# Antibody variants against a Myb-like domain-containing protein

The target is a Myb-like domain-containing protein from Mesangiospermae, or possibly one domain of it.

Target sequence: MCTFQQSPKKTSEGSNGRTSMREFSEDEETLIAMMFKLVGKRWHLIAGRIPGRTAEEIEMYWTSKYSS

Starting antibody Fv, numbered sequentially along each chain: VH: EVQLVQSGAEVKKPGSSVKVSCKASGYTFSVALVSWVRQAPGQGLEWMGEISVESGITYYAQKFQGRVTITADESTSTAYMELSSLRSEDTAVYYCARNHERDYYGAYYWGQGTLVTVSS VL: NFMLTQPHSVSESPGKTVTISCTRSSGSISSNYVQWYQQRPGSAPTTVIYRNTERPSGVPDRFSGSIDSSSNSASLTISGLKTEDEADYYCQSLDVSSGEWVFGGGTKLTVL

Predicted structure:
Amino acid sequence: MCTFQQSPKKTSEGSNGRTSMREFSEDEETLIAMMFKLVGKRWHLIAGRIPGRTAEEIEMYWTSKYSS
Amino acid sequence: EVQLVQSGAEVKKPGSSVKVSCKASGYTFSVALVSWVRQAPGQGLEWMGEISVESGITYYAQKFQGRVTITADESTSTAYMELSSLRSEDTAVYYCARNHERDYYGAYYWGQGTLVTVSS
Amino acid sequence: NFMLTQPHSVSESPGKTVTISCTRSSGSISSNYVQWYQQRPGSAPTTVIYRNTERPSGVPDRFSGSIDSSSNSASLTISGLKTEDEADYYCQSLDVSSGEWVFGGGTKLTVL
Repeated sequence: MCTFQQSPKKTSEGSNGRTSMREFSEDEETLIAMMFKLVGKRWHLIAGRIPGRTAEEIEMYWTSKYSS
Repeated sequence: EVQLVQSGAEVKKPGSSVKVSCKASGYTFSVALVSWVRQAPGQGLEWMGEISVESGITYYAQKFQGRVTITADESTSTAYMELSSLRSEDTAVYYCARNHERDYYGAYYWGQGTLVTVSS
Repeated sequence: NFMLTQPHSVSESPGKTVTISCTRSSGSISSNYVQWYQQRPGSAPTTVIYRNTERPSGVPDRFSGSIDSSSNSASLTISGLKTEDEADYYCQSLDVSSGEWVFGGGTKLTVL
């Protein structure tokens, strides 16, 4: 189960741990939505446009926001 | 190995349209994002828009909105860019470009370019 | 809605090192990856750097990319300059607000 925490000034890069992720900025969220329209659930392609984010982080963000 | 081969040079009159083709070799065309970039003589690169081949979804640069149409035909592995209402300022070399299979950040593969000359 | 500013031209002698800057006018240079393209006269562009620092297969390691957050810029550095490096160089990044590619104005590199 993915856990998403709001931490606006923290960075938790390099690890896609199951307990927390750094908060997504408005720019990141806009780009994820745009890219999802283009490529769907190909998380690796979406992550390729967002520095510092992994495909797993993008998938966890999407799932927590839209699948609940 | 991905190769992008574009259609030949064209001479067009103002007010007409041009449709440039970009044929990809390689079996990954269905998952490609194909972008179109142009370059007027002596000028820099200018992005026009892109298409996701799989979904058919397009995004266009605002400058070209309403005049550009980008399409793709999976059965022939070919993308197309059509620019309407041509003006002399549209004289340029038009390039297709596509992403790397695993990443989408910009162009990785480029076509050879197609010169379109708009003159009366 | 940002611009990427490059010097119009740079020149340097064979064997030396040159750095081409790419400064972002608003927002952070680190917001999206920066790509670098090389265009020799009469030829299509080719990608020499992607994702700020990475080289496509076949690009020599004397080409390197970097990001400097304090000056809000990216840089392409070419060491061991060769006459074949004489070309126009463009940086590019994504404008998140519009989804559009933004290119720098280009830099003409002359190898004396």

All structures and binding outcomes here are computed, not measured.

## Around target Arg49 and Leu38

Round 1 mutates heavy-chain glutamate 50 to alanine in CDR-H2, where the glutamate forms a salt bridge with target Arg49. Binding after this mutation is predicted to be weaker than for the starting design, which serves as the reference until a variant beats it. The variant has no reliable pose, but the likely cost is the lost charge pair.

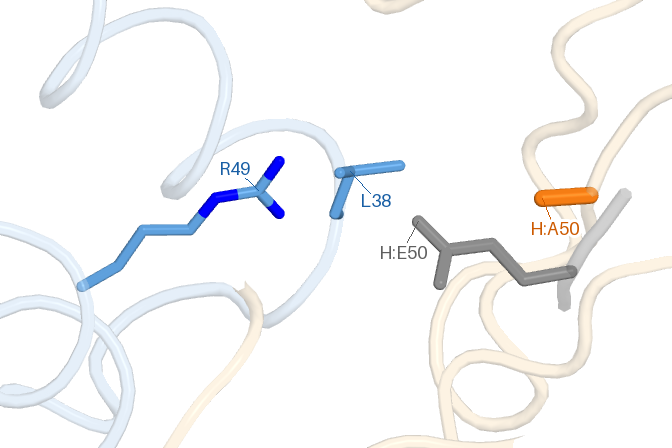
Heavy-chain glutamate 50 to alanine near target Leu38 and Arg49, with the old side chain gray, the new one orange and target residues blue. Dashes in these pictures mark polar contacts in a single prediction; the text follows the consensus of the predictions, so the two can differ.

Round 2 combines heavy-chain glutamate 101 to tryptophan in CDR-H3 with light-chain asparagine 32 to methionine in CDR-L1. The glutamate grazes target Leu45, and the asparagine hydrogen-bonds to the backbone of target Arg49. With both mutations in place, predicted binding is about the same as for the reference, so neither is kept. The tryptophan finds no lasting partner, while the methionine rests against target Leu31. That nonpolar contact may offset the lost hydrogen bond.

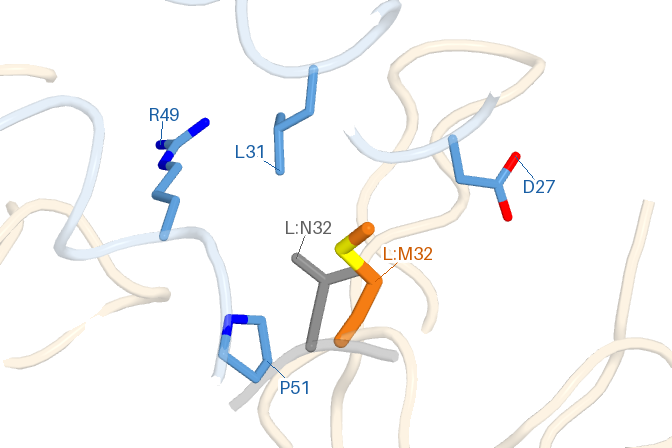
Light-chain asparagine 32 to methionine, with target Asp27, Leu31, Arg49 and Pro51.

Round 3 pairs heavy-chain serine 55 to tyrosine in CDR-H2 with light-chain leucine 94 to arginine in CDR-L3. The serine hydrogen-bonds to the backbone of target Leu38, and the leucine lies against target Leu31 and Arg49. In the modelled complex, this variant binds less favorably than the reference and is dropped. Its placement is too uncertain to assign contacts. The tyrosine could crowd the target helix, or the arginine could repel target Arg49.

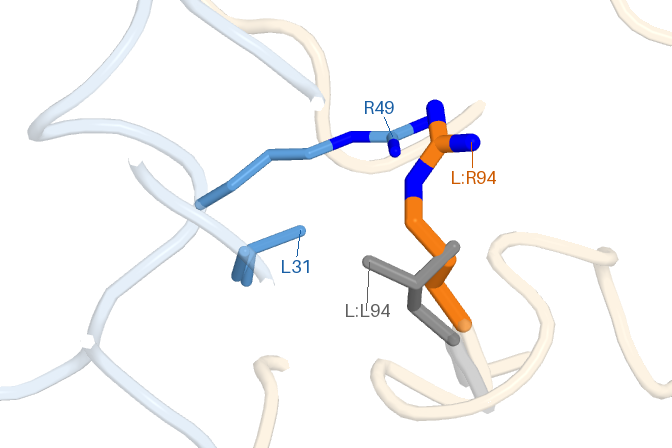
Light-chain leucine 94 to arginine, overlaid on the earlier design's pose beside target Leu31 and Arg49.

Round 4 mutates light-chain tyrosine 33 to histidine in CDR-L1. The tyrosine covers target Gly48, Arg49, Ile50 and Pro51, where a helix runs into a loop. For this variant, the computed affinity holds steady, and the reference stands. Histidine keeps the contact with target Pro51 and hydrogen-bonds to the backbone of target Gly48, which plausibly compensates for its smaller ring.

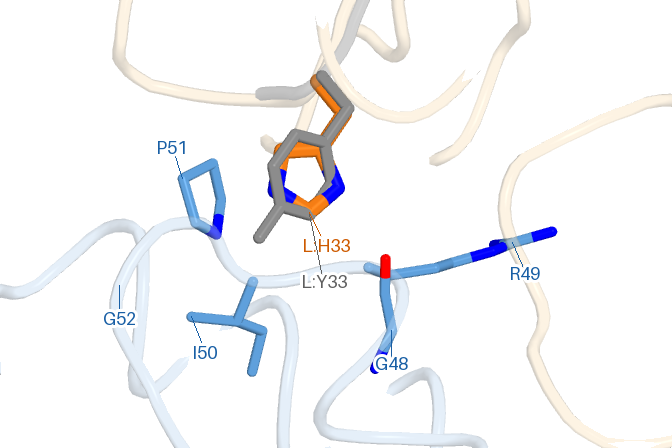
Light-chain tyrosine 33 to histidine, with target Gly48 through Gly52.

## CDR-H2 and the light-chain loops

Round 5 mutates heavy-chain serine 55 to asparagine, replacing the residue that hydrogen-bonds to the backbone of target Leu38. On this prediction, the mutation would make binding stronger, and the variant becomes the reference. Asparagine bonds to the backbone of target Lys37 as well as Leu38. Its longer amide side chain probably reaches carbonyls left exposed near the end of that helix.

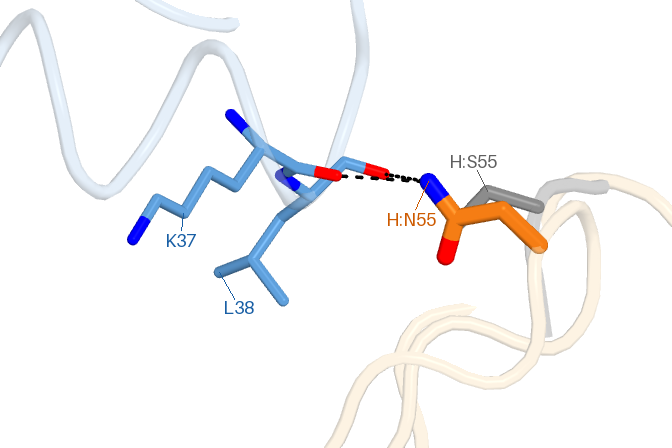
Heavy-chain serine 55 to asparagine, with target Lys37 and Leu38.

Round 6 combines heavy-chain aspartate 103 to threonine in CDR-H3 with light-chain tyrosine 33 to leucine. The aspartate only brushes target Leu45 and Gly48, while the tyrosine spans target Gly48 through Pro51. The pair is predicted to be unfavorable for binding and is set aside. Threonine makes no consistent contact, and the new leucine reaches only target Arg49 and Pro51. Light-chain Leu94 also loses target Leu31. Reduced light-chain packing is a plausible cause, though the threonine may contribute.

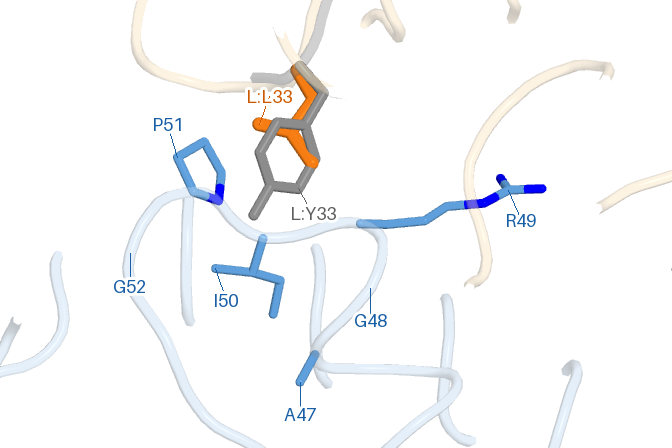
Light-chain tyrosine 33 to leucine, with target Ala47 through Gly52.

Round 7 mutates light-chain leucine 94 to glutamine. In the current reference, this leucine sits against target Leu31. Binding after the mutation is predicted to be about the same, so leucine stays. Glutamine makes only glancing contact with target Leu31, Met34 and Arg49, suggesting that the leucine's packing is worth little.

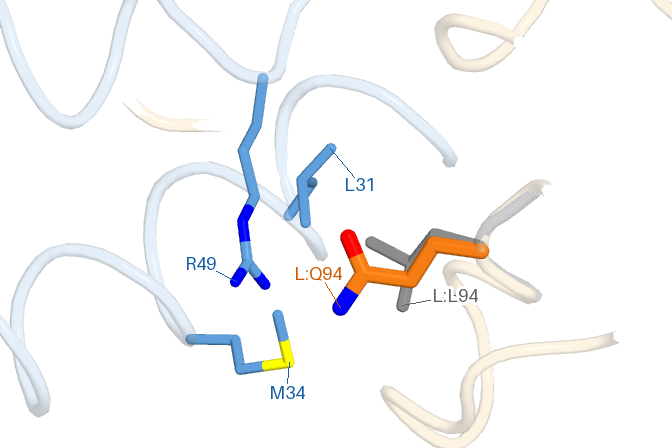
Light-chain leucine 94 to glutamine, with target Leu31, Met34 and Arg49.

## Across the target helices

Round 8 makes two heavy-chain mutations, serine 52 to glycine in CDR-H2 and tyrosine 104 to serine in CDR-H3. Ser52 touches target Leu38 and hydrogen-bonds to its backbone. Tyr104 lies against target Val39 and Leu45, and its own backbone bonds to target Arg49. With both mutations in place, predicted binding is stronger than for the reference, and both are carried forward.

Heavy-chain Gly52 scarcely reaches target Leu38. Heavy-chain Ser104 retains the interactions with target Leu45 and Arg49 and adds a hydrogen bond to the Leu45 backbone. Heavy-chain Tyr59 also gains a bond to the backbone of target Met34. The smaller residues may let the antibody settle more snugly, but this round cannot divide the credit.

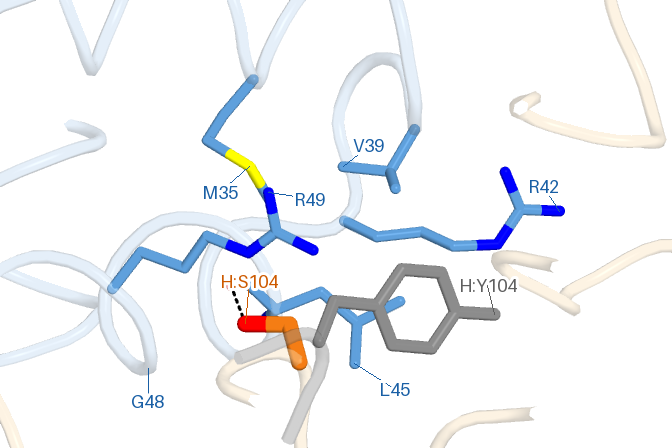
Heavy-chain tyrosine 104 to serine, with target residues including Val39, Leu45 and Arg49.

Round 9 pairs heavy-chain glutamate 50 to histidine with light-chain asparagine 32 to arginine. The glutamate holds the salt bridge to target Arg49, while the asparagine bonds to that residue's backbone and touches target Pro51. For this variant, the computed affinity declines sharply, and the reference is unchanged. No dependable pose emerges. Removing a negative charge and adding a positive one near target Arg49 probably makes its surroundings much less hospitable.

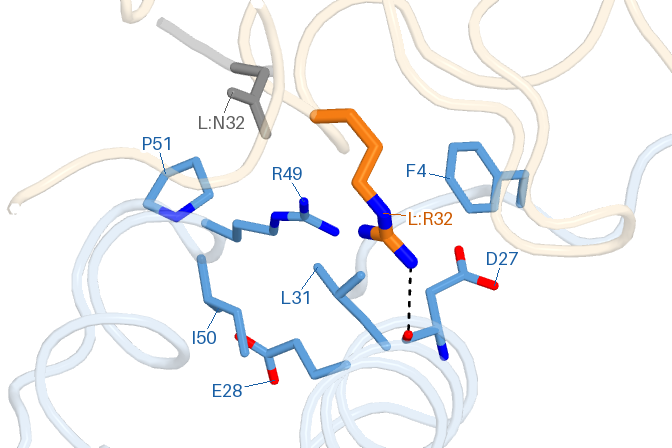
Light-chain asparagine 32 to arginine, with target residues including Asp27, Leu31, Arg49 and Pro51.

Round 10 mutates light-chain serine 97 to glycine in CDR-L3, where the serine just skims target Asp27. In the modelled complex, the variant binds about as favorably as the reference and is not adopted. Glycine has no persistent target contact, consistent with a peripheral position that contributes little.

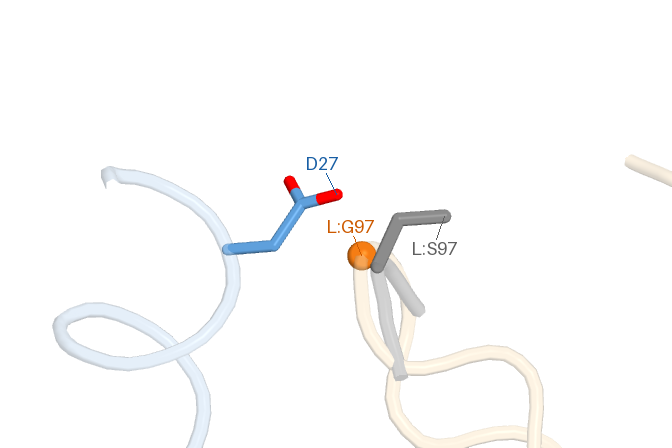
Light-chain serine 97 to glycine, with target Asp27.

Round 11 mutates heavy-chain glutamate 50 to asparagine, putting a shorter, neutral amide in place of the salt-bridge partner of target Arg49. On this prediction, the mutation would make binding much weaker, so glutamate stays. Asparagine merely grazes target Leu38, and the salt bridge is gone. Heavy-chain Leu33 also loses target Val39, and heavy-chain Tyr59 loses its bond to target Met34. Together with the alanine result, this suggests that the charge pair anchors the interface.

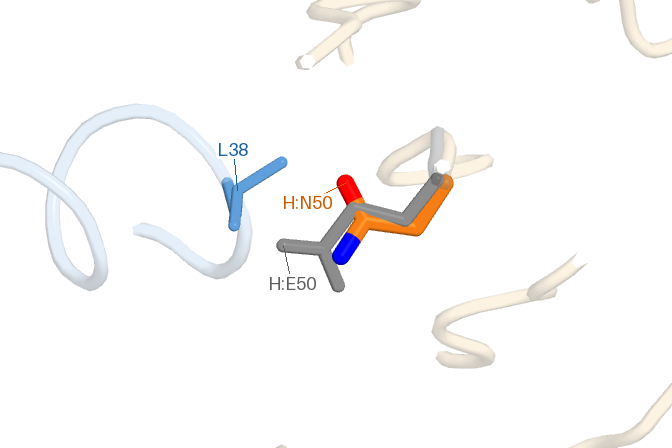
Heavy-chain glutamate 50 to asparagine near target Leu38, with the old binder overlaid on the new pose.

Round 12 mutates heavy-chain leucine 33 to valine in CDR-H1, where the leucine meets target Leu38 and Val39. The mutation is predicted to be roughly neutral for binding and is not kept. The shorter valine reaches only target Leu38, which appears to be enough nonpolar contact here.

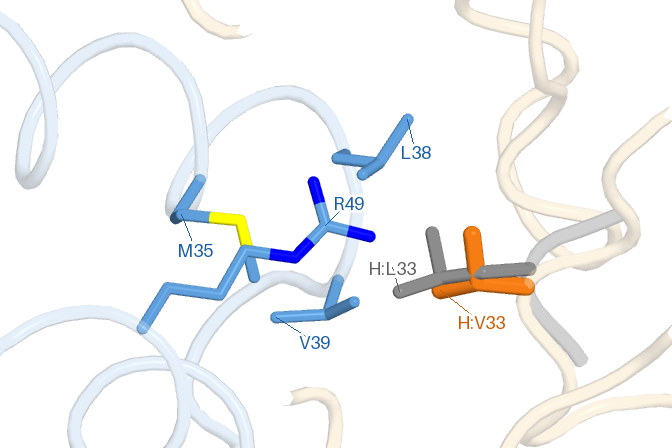
Heavy-chain leucine 33 to valine, with target Met35, Leu38, Val39 and Arg49.

## Near target Arg42 and Leu45

Round 13 mutates heavy-chain serine 104 to isoleucine. The serine touches target Leu45 and hydrogen-bonds to its backbone, while its own backbone bonds to target Arg49. Binding after this mutation is predicted to be far weaker, and serine is retained. Isoleucine contacts both target residues and preserves the bond to Arg49, but the bond to Leu45 disappears. The site seems to suit a small hydroxyl better than a branched hydrocarbon, which may leave target backbone without a polar partner.

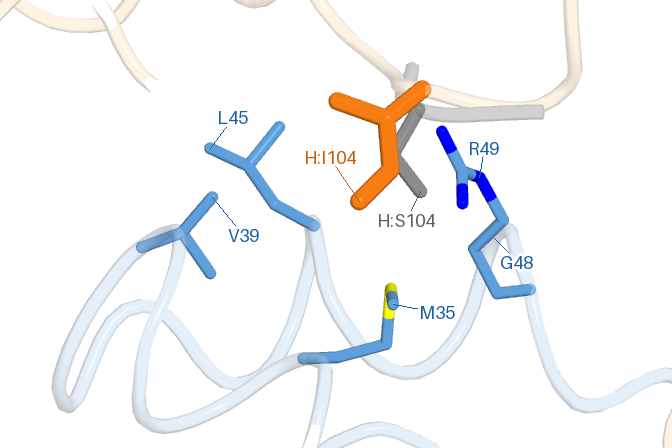
Heavy-chain serine 104 to isoleucine, with target residues including Leu45, Gly48 and Arg49.

Round 14 combines heavy-chain serine 104 to phenylalanine with light-chain serine 31 to arginine in CDR-L1. The heavy-chain serine bonds to target Leu45 and Arg49, and the light-chain serine lightly touches target Pro51. With these mutations in place, predicted binding is much weaker than for the reference, and both are discarded. The arginine forms a salt bridge with target Asp27, but phenylalanine loses the hydrogen bonds and hardly meets target Leu45. Given the isoleucine result, the bulky ring is the likelier cause, although it is not tested alone.

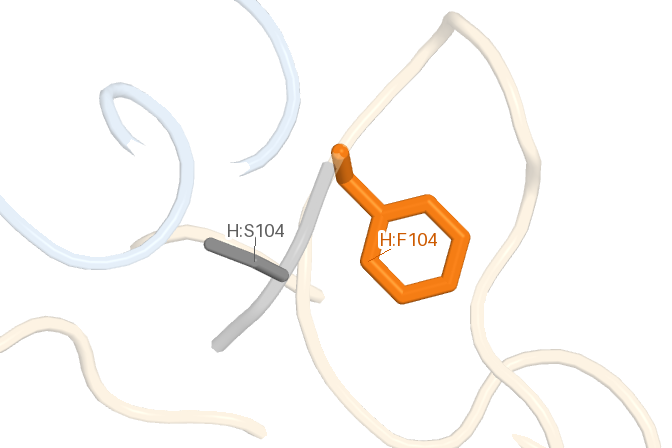
Heavy-chain serine 104 to phenylalanine, with the old binder overlaid on the new pose and no target residue near enough to draw.

Round 15 makes two heavy-chain CDR-H2 mutations, glycine 52 to aspartate and isoleucine 57 to leucine. The glycine is in marginal contact with target Leu38, and the isoleucine leans on target Lys37 and Leu38. In the modelled complex, this variant binds far less favorably than the reference and is dropped.

Aspartate contacts target Leu38 and Val39 and forms a salt bridge with target Arg42, while leucine keeps only target Leu38. Heavy-chain Ser104 gains packing against target Arg49, but heavy-chain Val31 loses its packing against target Arg42. Heavy-chain Asn55 and Tyr59 also lose their bonds to target Lys37 and Met34, respectively. Pressing a carboxylate against nonpolar residues may cost more than the salt bridge returns, though the leucine could share the blame.

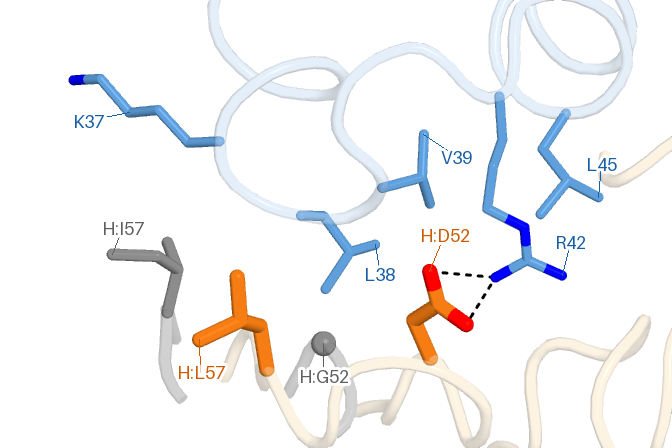
Heavy-chain glycine 52 to aspartate and isoleucine 57 to leucine, with target Lys37, Leu38, Val39, Arg42 and Leu45.

## The light-chain side of the interface

Round 16 mutates light-chain leucine 94 to phenylalanine. In this reference, the leucine contacts target Leu31 and Arg49. For this variant, the computed affinity improves, making it the new reference. The ring spans target Leu31 and Met34, probably filling this nonpolar patch better than leucine or glutamine does. Light-chain Trp101 gains contact with target Arg49, and heavy-chain Ser104 with target Gly48. These gains apparently outweigh the packing lost between heavy-chain Val31 and target Arg42, and between heavy-chain Ile57 and target Leu38.

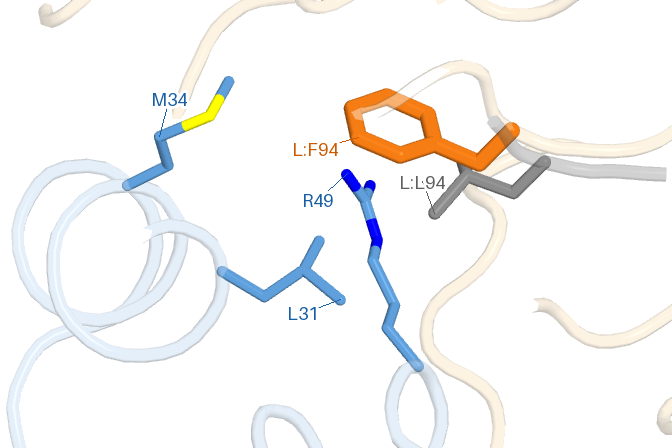
Light-chain leucine 94 to phenylalanine, with target Leu31, Met34 and Arg49.

Round 17 mutates light-chain tyrosine 33 to isoleucine, replacing the ring that lies across target Gly48 through Pro51. The mutation is predicted to be unfavorable for binding, so tyrosine stays. Isoleucine reaches only target Arg49 and Pro51, as leucine does in round 6, and heavy-chain Ser104 loses its packing against target Gly48. Since histidine is tolerated, a flat ring seems to fit this surface better than a branched side chain.

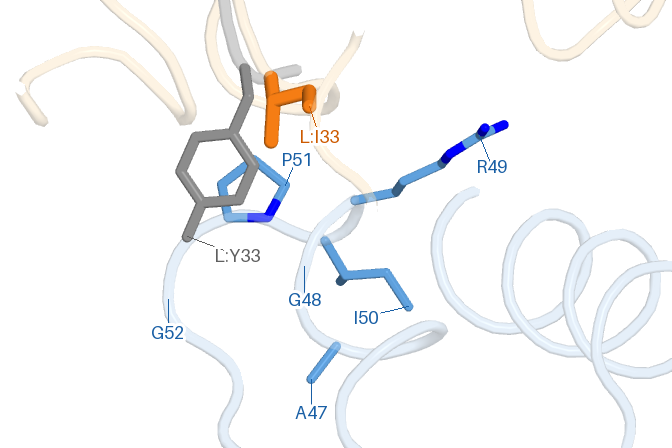
Light-chain tyrosine 33 to isoleucine, with target Ala47 through Gly52.

## The whole interface

The best design is the round 16 variant. It carries heavy-chain serine 52 to glycine, serine 55 to asparagine and tyrosine 104 to serine, plus light-chain leucine 94 to phenylalanine. Its predicted binding is far stronger than that of the starting design, and its interface is modelled with moderate confidence.

Final sequence: VH: EVQLVQSGAEVKKPGSSVKVSCKASGYTFSVALVSWVRQAPGQGLEWMGEIGVENGITYYAQKFQGRVTITADESTSTAYMELSSLRSEDTAVYYCARNHERDSYGAYYWGQGTLVTVSS VL: NFMLTQPHSVSESPGKTVTISCTRSSGSISSNYVQWYQQRPGSAPTTVIYRNTERPSGVPDRFSGSIDSSSNSASLTISGLKTEDEADYYCQSFDVSSGEWVFGGGTKLTVL

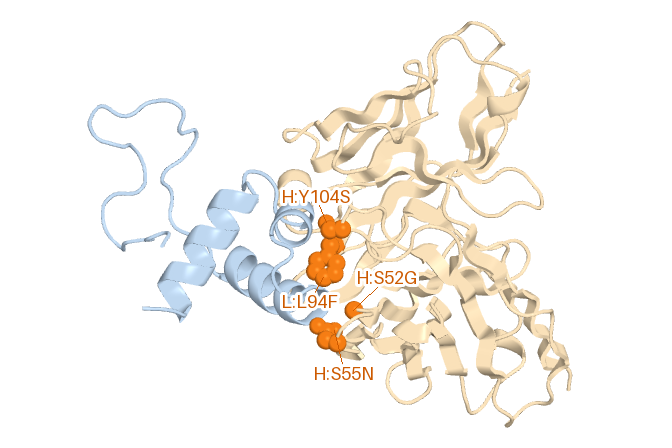
The final complex, with the target pale blue, the binder pale orange and side chains that differ from the start as orange spheres.

On the heavy chain, the predictions favor glutamate at position 50 to pair with target Arg49, along with polar groups that reach the target backbone. In the final model, Ser104 bonds to target Leu45, Gly48 and Arg49, Asn55 to target Lys37, and Tyr59 to target Met34. Leucine or valine serves at position 33 against target Leu38. Glycine fits at position 52, though its separate effect is unknown.

On the light chain, they favor rings: phenylalanine at position 94 over target Leu31 and Met34, and tyrosine or histidine at position 33 beside target Pro51. Light-chain Val96 lies against target Asp27, Thr30 and Leu31, and heavy-chain Glu54 pairs with target Arg42, but like heavy-chain Tyr59 they are untested by mutation.

The predictions argue against removing the charge at heavy-chain position 50, placing a bulky nonpolar residue at heavy-chain position 104, or using a branched aliphatic residue at light-chain position 33. They also caution against gaining a salt bridge while losing hydrogen bonds to the target backbone.